A phenylalanine near the C-terminus of TV0719, an uncharacterized protein from Thermoplasma volcanium, marks a largely helical site where hydrophobic side chains lie among acidic ones. This protein is our target, and the binder is a nanobody of 118 residues. All structures and effects on binding described here are computed, not measured.

Target sequence: MVSFSYKGNLIEIIEGDITDVNCEAIVNAANPSLMGGGGVDGAIHLKGGKTIDLECAELRRTKWPKGLPPGEADITSGGKLKAKYVIHTVGPIYRGQEEDAETLYSSYYRSLEIAKIHGIKCIAFPAISTGIYGYPFEEASVIALKAVTDFLSNKEGYIIKFVLYGQARYQTFVSLASDFLMAYNP

Starting binder: QVQLVESGGGLVQPGGSLRLSCAASGFTVSDHIMTWVRQAPGKGPEWIAVILKSGYTLRTDSTKGRFTISRDNAKNTLYLQMTSLKPEDTALYYCAKPKTDPSLKEYRGPGTQVTVSS

Computed backbone of the complex, before any changes:
């Protein structure tokens, strides 16, 4: 784990499983159905249990009958997870277009706005859209760092965790974050 | 072998504009994330603009939208268009190919000085 300071906030980078992270909220890389899938999404629904499934179904019945749009986010309880809450967001399927970067930015930023509305100060993110959705990891990482630092630019007391699966992704993210945040971490 | 050379700096009055250039050789700029970084006296370096491999650009809040990164792939050259310059923008400006692994080397140029003063 490595840590960076940014304007009275803490940014932590962790190699591991997001479902094991100690944070008030974890972010789920969801699909529009909210009904689960593979990867991080599958692990969250499995370990969170029936409560998450039922709350996601209620969101689909009431607020999102056509599915959660890419770039949007919404919240459920954490069910059986360590985290008290899960923030579900849908990232873009990568096509190489500028809209993909805007949508990915929005997934991070909207998740943080949802956390703020609920008074949540510790939020953990997976690497959104970098699995089956095909977003190139290095570019997605820079977008994530930009979205988080934009949100934090006039705020303090937040702990933002980036949870990366595997050492190669962890090392790449650490390297990019170190350069991105070097003005605040001499 | 790998080389980045910045130009276009100088003395400019507050409110003025400058266009910085970064000529690259030994690698193709469009194959990498590229950045403009500035370092003011007594301060650490600061990323101010980023261009992704896709061509998507990002800017920091500190420049408040006044600075725009671009590239010309045919010339293998990176640009920084600066407008509405302020005294606090006085710094050494350099372009860089950031490292993507802690064990790799960052490539940067020697920089070009921008001084904003009446």
């Amino acid at each position: 784990m490595v840590s960076f300071s940014y304007k009275g906030n803490l940014i932590e980078i962790i190699e591991g499983d997001i479902t094991d992270v100690n944070c008030e909220a974890i972010v789920n890389a969801a699909n529009p159905s909210l009904m689960g899938g593979g990867g991080v999404d599958g692990a969250i629904h499995l370990k969170g249990g029936k409560t998450i499934d039922l709350e996601c179904a209620e969101l689909r019945r009431t607020k999102w009958p056509k599915g959660l749009p890419p770039g949007e986010a919404d919240i459920t309880s954490g069910g059986k997870l360590k985290a008290k809450y899960v923030i579900h967001t849908v990232g873009p399927i990568y096509r190489g277009q500028e809209e993909d970067a805007e949508t990915l930015y929005s997934s991070y930023y909207r998740s943080l706005e949802i956390a703020k509305i609920h008074g949540i100060k510790c939020i953990a993110f997976p690497a959104i859209s970098t699995g089956i959705y095909g977003y190139p990891f290095e570019e997605a990482s820079v977008i994530a760092l930009k979205a988080v630092t934009d949100f934090l630019s006039n705020k303090e007391g937040y702990i933002i965790k980036f949870v990366l699966y595997g050492q190669a992704r962890y090392q790449t993210f650490v390297s990019l974050a170190s350069d991105f945040l070097m003005a605040y971490n001499p | 072998q790998v080389q980045l050379v910045e130009s276009g700096g100088g003395l400019v009055q507050p409110g003025g504009s400058l266009r910085l250039s970064c000529a690259a050789s030994g690698f193709t700029v469009s194959d990498h994330i590229m950045t403009w970084v500035r370092q003011a006296p007594g301060k650490g370096p600061e990323w101010i603009a980023v261009i992704l491999k896709s061509g998507y650009t990002l800017r920091t809040d500190s420049t408040k939208g006044r600075f725009t990164i671009s590239r010309d792939n045919a010339k293998n050259t990176l640009y920084l268009q600066m407008t509405s310059l302020k005294p606090e923008d006085t710094a050494l400006y350099y372009c860089a190919k950031p490292k993507t692994d802690p064990s790799l080397k960052e490539y940067r140029g020697p920089g070009t000085q921008v001084t904003v003063s009446s």

Numbering runs sequentially along each chain, without an antibody scheme. Each variant is made from the best design so far, called the template, and compared with it. Mutations are always in the binder.

Q: Is Tyr56Trp tolerated without loss of predicted affinity? This CDR2 tyrosine rests against target Glu98, Ala101 and Glu102.

A: No, predicted affinity falls sharply, and the template stays. The variant has no reliable pose, so its contacts are unknown. The larger ring may not fit where tyrosine does.

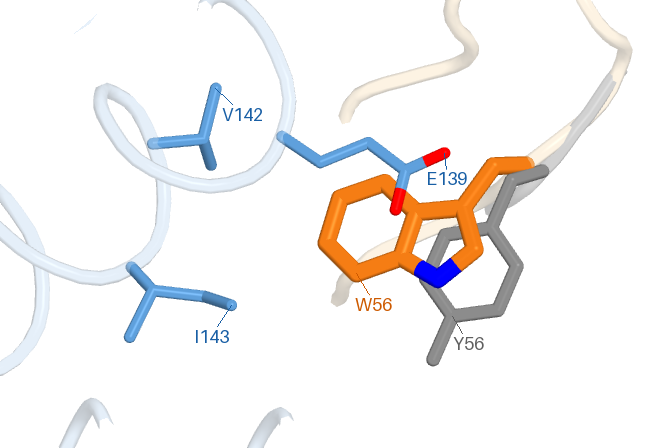
Tyr56Trp with the old binder laid onto the new pose, showing the old side chain in gray, the new in orange, and target Glu139, Val142 and Ile143 in blue. The close-ups each come from a single predicted structure, whose polar contacts are dashed; the text goes by what most predictions agree on, which may be fewer bonds.

Q: Does Glu106Arg weaken or strengthen the modelled grip? In CDR3, Glu106 holds its negative charge close to target Asp179.

A: It strengthens the modelled grip slightly, and this variant becomes the template. Arg106 forms a salt bridge with Asp179, probably turning a repulsion into an attraction.

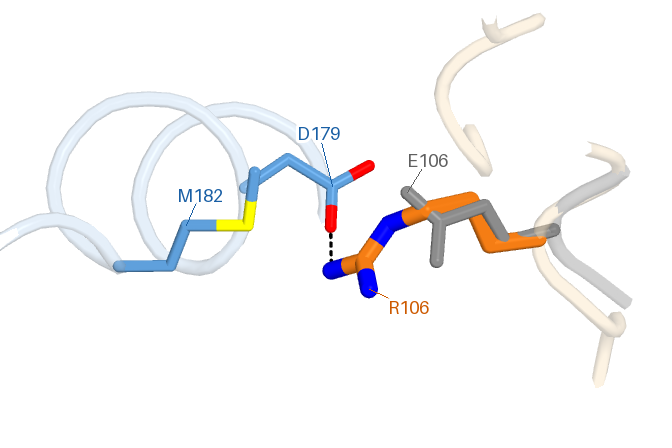
Glu106Arg beside target Asp179 and Met182.

Q: Does Tyr56Asn damage predicted binding? It removes the ring lying against target Glu98, Ala101 and Glu102.

A: It does; predicted binding suffers. Asparagine touches Glu98 and hydrogen-bonds to its backbone but loses the other two residues. One polar bond seems a poor exchange for the ring's broad contact.

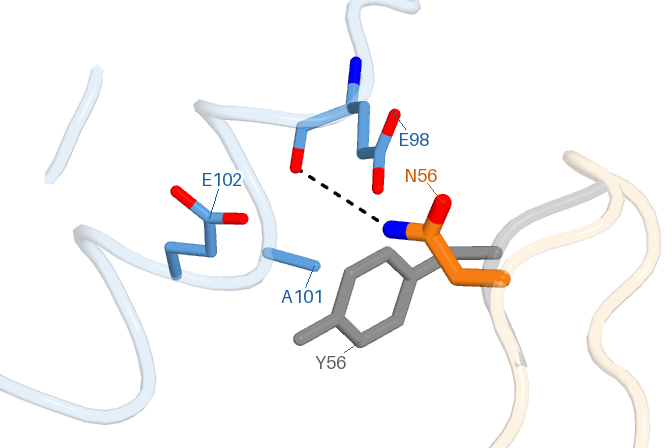
Tyr56Asn with target Glu98, Ala101 and Glu102.

Q: Is the variant with Lys53Gln and Pro102Leu predicted to bind more poorly than the template? Lys53 in CDR2 makes a salt bridge to target Glu138 and a backbone hydrogen bond to Glu139, while Pro102 in CDR3 touches target Gln171.

A: Yes, it is predicted to be a far poorer binder. Gln53 trades the salt bridge for a hydrogen bond, and Leu102 still touches Gln171. Elsewhere, binder Lys99 loses a backbone bond to target Asp179. Neither mutation can be blamed alone.

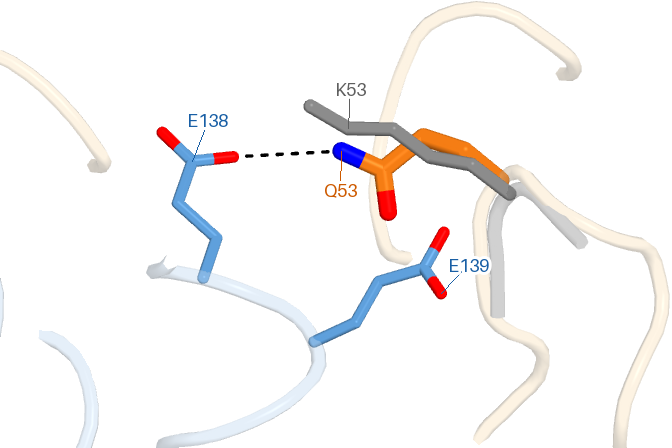
Lys53Gln with target Glu138 and Glu139.

Q: What does Pro102Gln do to binding? It replaces the same proline, which leans on target Gln171.

A: Nothing notable; predicted binding holds steady, and the template keeps proline. Gln102 makes a backbone hydrogen bond to target Glu138, while gains and losses elsewhere may cancel.

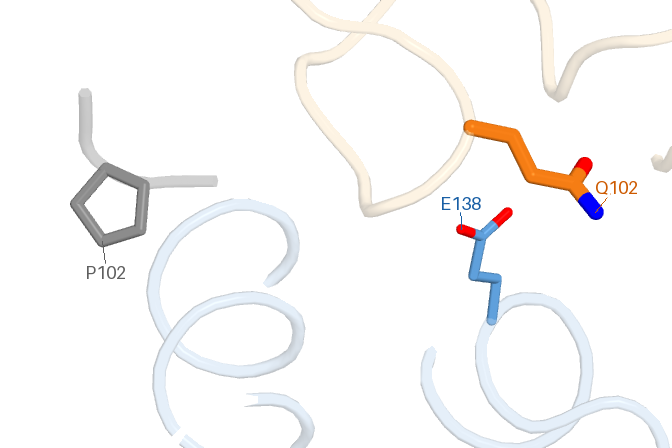
Pro102Gln near target Glu138, with the old binder laid onto the new pose.

Q: How would you characterise the outcome of Ser54His with Gly55Ser? In CDR2, Ser54 hydrogen-bonds to target Glu139, and Gly55 has no lasting contact with the target.

A: Predicted binding is impaired. His54 keeps the bond and Ser55 finds no regular partner, so the contacts do not explain the loss.

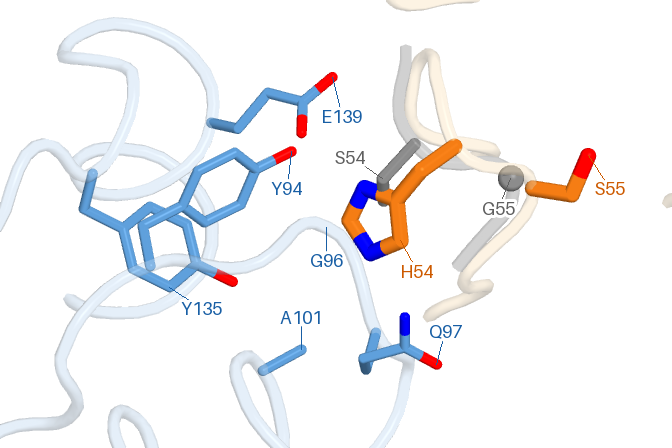
Ser54His and Gly55Ser among target Tyr94, Gln97, Tyr135 and Glu139.

Q: Are Ser54His and Pro102Tyr tolerated together without loss of predicted affinity? The serine bonds to target Glu139, and the proline touches target Gln171.

A: No, predicted affinity drops. Both positions keep their partners, while His54 adds target Tyr94 and Tyr102 adds target Val174. The contacts offer no clear cause, although both variants containing His54 fare worse, which casts suspicion on it.

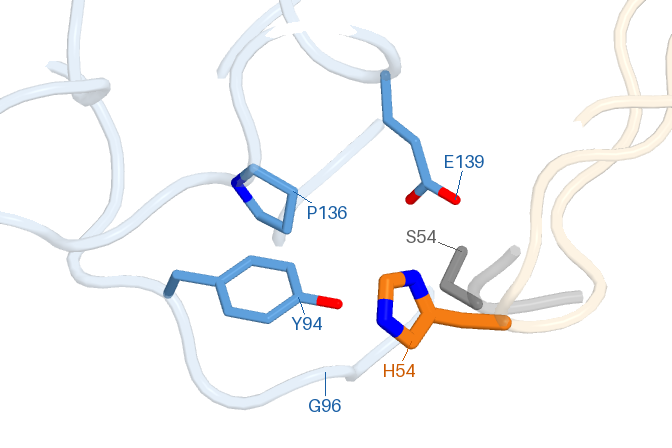
Ser54His with target Tyr94, Gly96, Pro136 and Glu139.

Q: Does Tyr56Ser loosen or tighten the modelled grip? The tyrosine covers target Glu98, Ala101 and Glu102.

A: The modelled grip loosens. Serine only grazes target Gln97, Glu98 and Ala101. With two smaller replacements and a larger one all losing ground, tyrosine's size and shape appear to suit this patch.

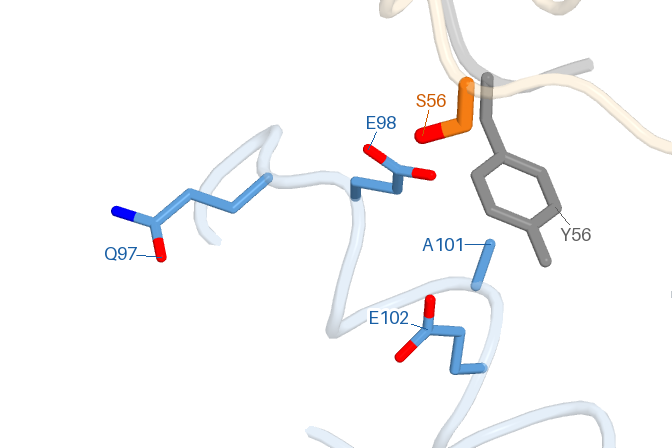
Tyr56Ser facing target Gln97, Glu98, Ala101 and Glu102.

Q: Does Lys99Ile harm predicted binding? This CDR3 lysine makes backbone hydrogen bonds to target Ser175 and Asp179.

A: It doesn't; predicted binding is stable, and the template is unchanged. Isoleucine preserves both bonds, probably because they depend little on the side chain.

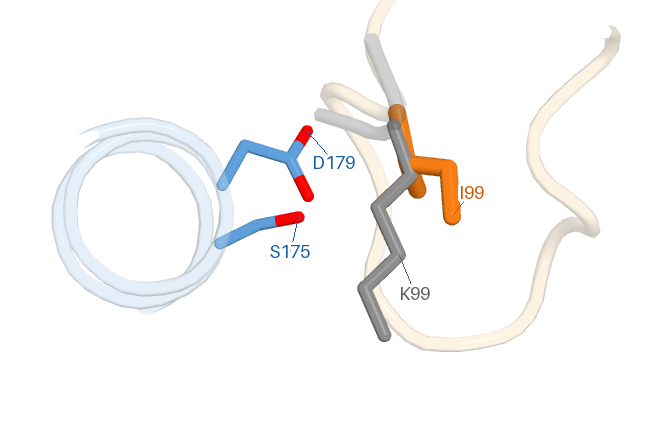
Lys99Ile beside target Ser175 and Asp179.

Q: Is the variant with Ile33Lys and Arg106Tyr expected to be a poorer binder than the template? Ile33 in CDR1 lies against target Glu138 and Glu139, and Arg106 pairs with target Asp179.

A: Yes, it is expected to bind far more poorly. Its placement on the target is too uncertain to assign contacts. Removing the arginine's charge or putting a charge at position 33 could each contribute.

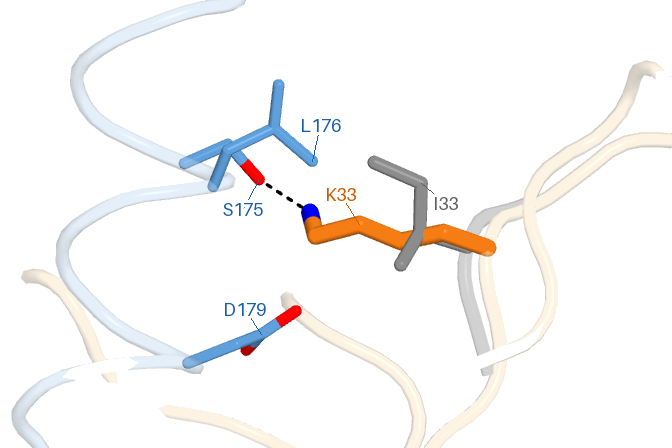
Ile33Lys near target Ser175, Leu176 and Asp179, with the old binder laid onto the new pose.

Q: What do Thr100Gln and Asp101Leu do to binding? In CDR3, Thr100 touches target Glu138 and makes a backbone hydrogen bond to Thr172, while Asp101 brushes target Gln171 and Ser175.

A: They weaken predicted binding. The binder shifts, Gln100 loses the Thr172 bond and scarcely reaches Glu138, and Leu101 engages that glutamate instead. The loop may sit less well in this arrangement.

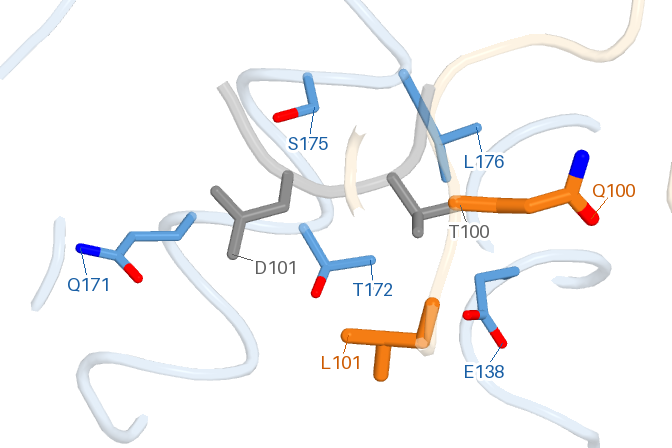
Thr100Gln and Asp101Leu with target Glu138, Gln171, Thr172 and Ser175.

Q: What is the binding outcome of Lys53Tyr with Pro98Lys? Lys53 engages target Glu138 and Glu139, while Pro98 in CDR3 only skims target Leu176 and Asp179.

A: Predicted binding is severely impaired. Tyr53 touches both glutamates but gives up the salt bridge, and Lys98 meets Asp179 without forming one. A bulky ring or an unpaired charge could be responsible.

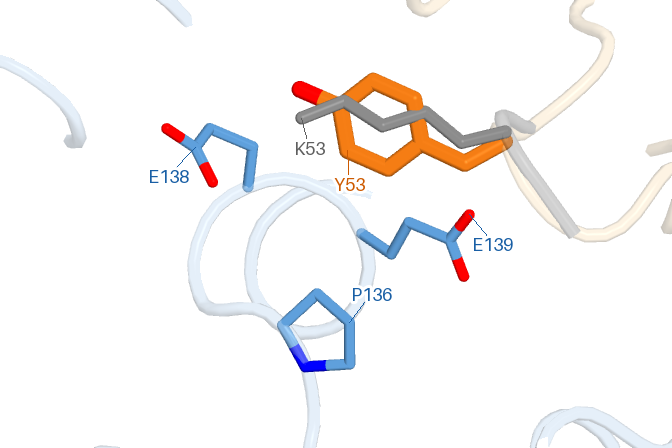
Lys53Tyr against target Pro136, Glu138 and Glu139.

Q: Are Pro98Leu and Pro102Leu tolerated without loss of predicted affinity? Pro98 hardly reaches target Leu176 and Asp179, and Pro102 rests on target Gln171.

A: Yes, predicted affinity even improves, and both mutations enter the template. Leu98 settles against Leu176 and Asp179, and Leu102 against target Val174 and Ser175. Fuller packing along this helix probably outweighs the lost backbone bond between binder Thr100 and target Thr172.

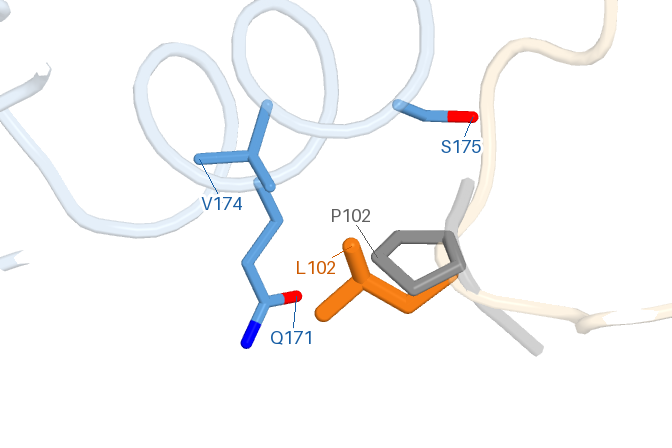
Pro102Leu with target Gln171, Val174 and Ser175.

Q: Do Ile33Arg and Leu102Gln weaken or strengthen the modelled grip? Ile33 touches target Glu138 and Glu139, and Leu102 covers target Val174 and Ser175.

A: They weaken the modelled grip. Arg33 forms salt bridges with target Glu138 and Asp179, and Gln102 moves to target Gln171. However, the pose changes and binder Lys53 loses its own bridge to Glu138, so the new charge pairs may come at the expense of the existing fit.

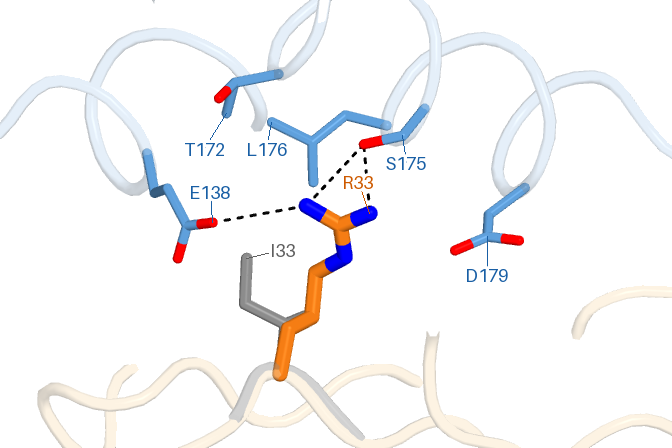
Ile33Arg near target Glu138, Ser175, Leu176 and Asp179, with the old binder laid onto the new pose.

Q: Does Lys53Gln alone damage predicted binding? The lysine has a salt bridge to target Glu138, plus packing and a backbone bond with Glu139.

A: It doesn't; predicted binding improves, and Gln53 joins the template. It hydrogen-bonds to Glu138 and keeps the Glu139 contacts, which leaves the gain unexplained. This design differs from the much poorer variant carrying Lys53Gln and Pro102Leu only in having Leu98, so that leucine matters in this combination.

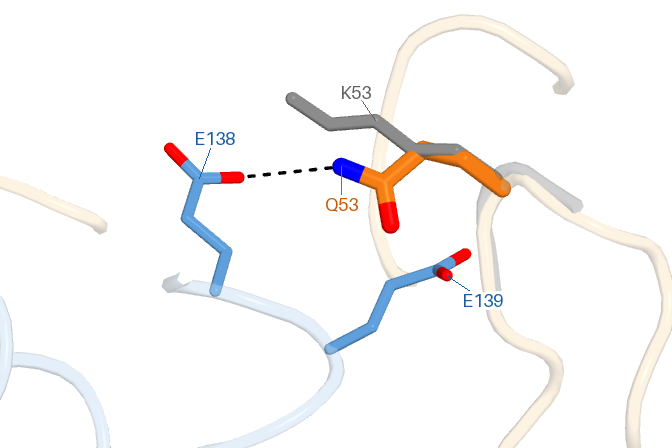
Lys53Gln beside target Glu138 and Glu139.

Q: Is the variant with Ile33Trp and Arg106His predicted to be a poorer binder than the template? Ile33 now touches only target Glu138, and Arg106 bridges to target Asp179.

A: Yes, its predicted binding is much poorer. Trp33 spreads over target Glu138, Glu139, Val142 and Leu176, while His106 has no stable partner. The binder moves, and its framework Trp47 leaves target Lys146 and Phe180. Crowding and the missing salt bridge are both plausible causes.

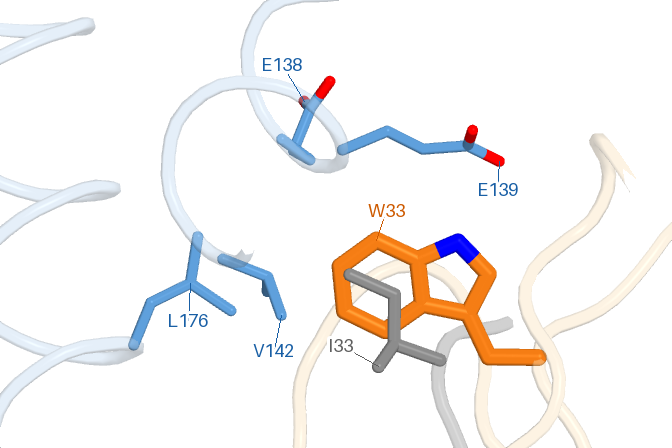
Ile33Trp among target Glu138, Glu139, Val142 and Leu176.

Q: What does Leu102Tyr do to binding? The leucine sits on target Val174 and Ser175.

A: Very little; computed binding is about the same, and leucine stays. Tyrosine retains the Val174 contact, apparently supplying a comparable nonpolar surface.

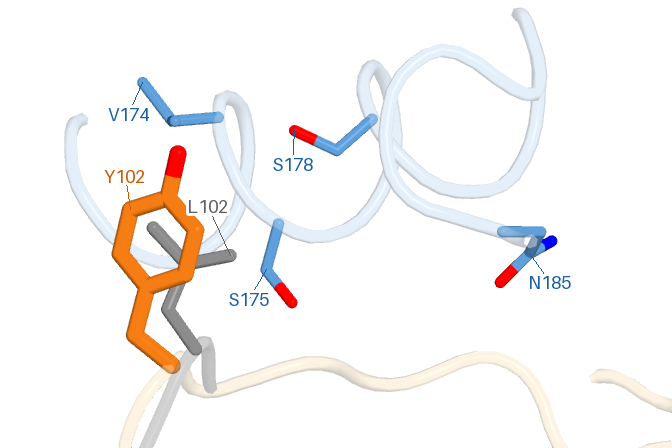
Leu102Tyr with target Val174, Ser175, Ser178 and Asn185.

Q: How would you characterise the outcome of Lys99Arg with Asp101Ser? Both old residues make backbone hydrogen bonds to target Ser175, and Lys99 also has packing and a backbone bond with target Asp179.

A: Predicted binding improves, and the template takes both mutations. The backbone bonds remain, and Arg99 adds a salt bridge to Asp179. Ser101 also removes a negative charge near an acidic surface, so either change may help.

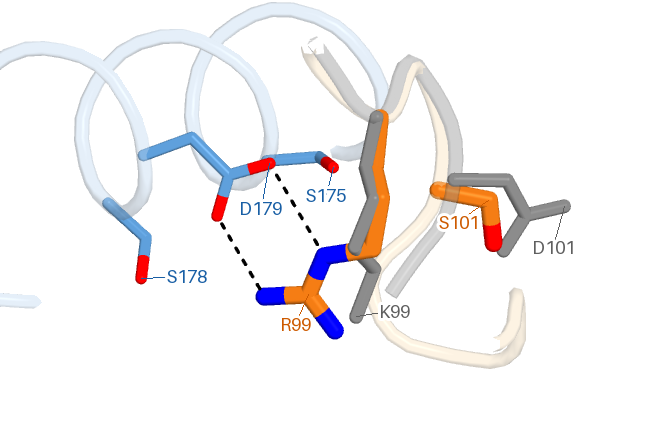
Lys99Arg and Asp101Ser facing target Ser175, Ser178 and Asp179.

Q: Are Arg99Lys and Arg106Leu tolerated without loss of predicted affinity? Both arginines form salt bridges with target Asp179.

A: No, predicted affinity declines, and both arginines stay. Lys99 maintains its bridge, whereas Leu106 makes only glancing contact. This points to position 106, although the variant does not isolate it.

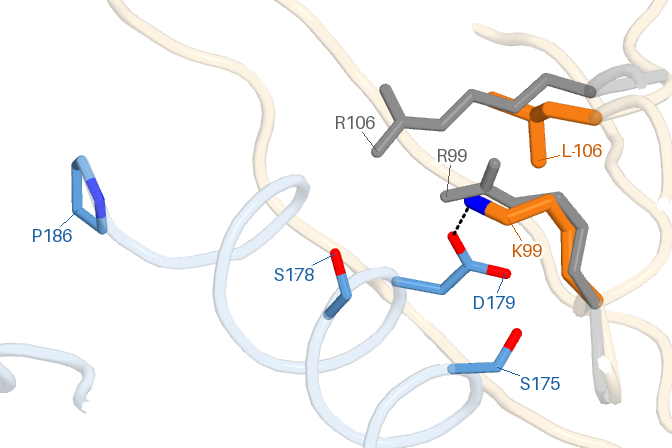
Arg99Lys and Arg106Leu with target Ser175, Ser178, Asp179 and Pro186.

The best design overall carries Lys53Gln, Pro98Leu, Lys99Arg, Asp101Ser, Pro102Leu and Glu106Arg. It is predicted to bind far better than the starting nanobody, and its interface is modelled with confidence.

Final binder: QVQLVESGGGLVQPGGSLRLSCAASGFTVSDHIMTWVRQAPGKGPEWIAVILQSGYTLRTDSTKGRFTISRDNAKNTLYLQMTSLKPEDTALYYCAKLRTSLSLKRYRGPGTQVTVSS

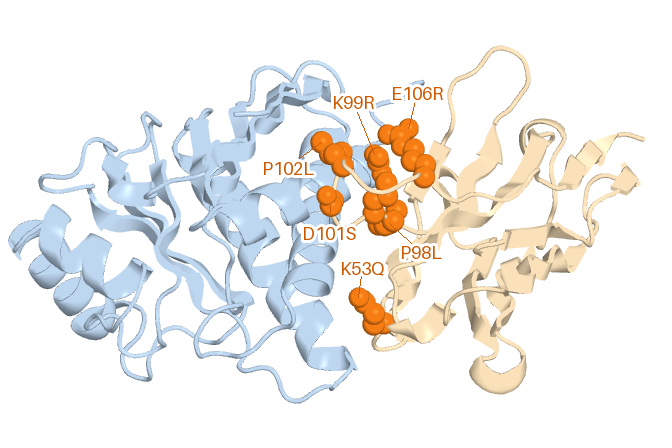
The whole final complex, with the target in pale blue, the binder in pale orange and the side chains that differ from the start as orange spheres.

The predictions favor a CDR3 that combines positive charge with nonpolar packing. Arginines at binder positions 99 and 106 pair with target Asp179, while leucines at 98 and 102 cover the helix around target Leu176 and Val174. Tyrosine also serves at 102. Between the leucines, the small polar Thr100 and Ser101 make backbone bonds to target Thr172 and Ser175.

In CDR1 and CDR2, they favor a compact hydrophobic Ile33 against target Glu138 and Val142, neutral hydrogen bonding from Gln53 and Ser54 to the target's Glu138 and Glu139 pair, and the ring of Tyr56 over target Glu98 and Ala101. Binder Trp47 and Val50 cover target Phe180, and binder Leu52 and Leu58 meet target Val142, although no variant tests these four positions.

The predictions discourage replacing Tyr56. They also count against large or charged residues at 33, histidine at 54 and loss of the charge at 106, though that evidence comes from paired mutations. Even on this acidic site, an added salt bridge appears to help only when the surrounding fit is preserved.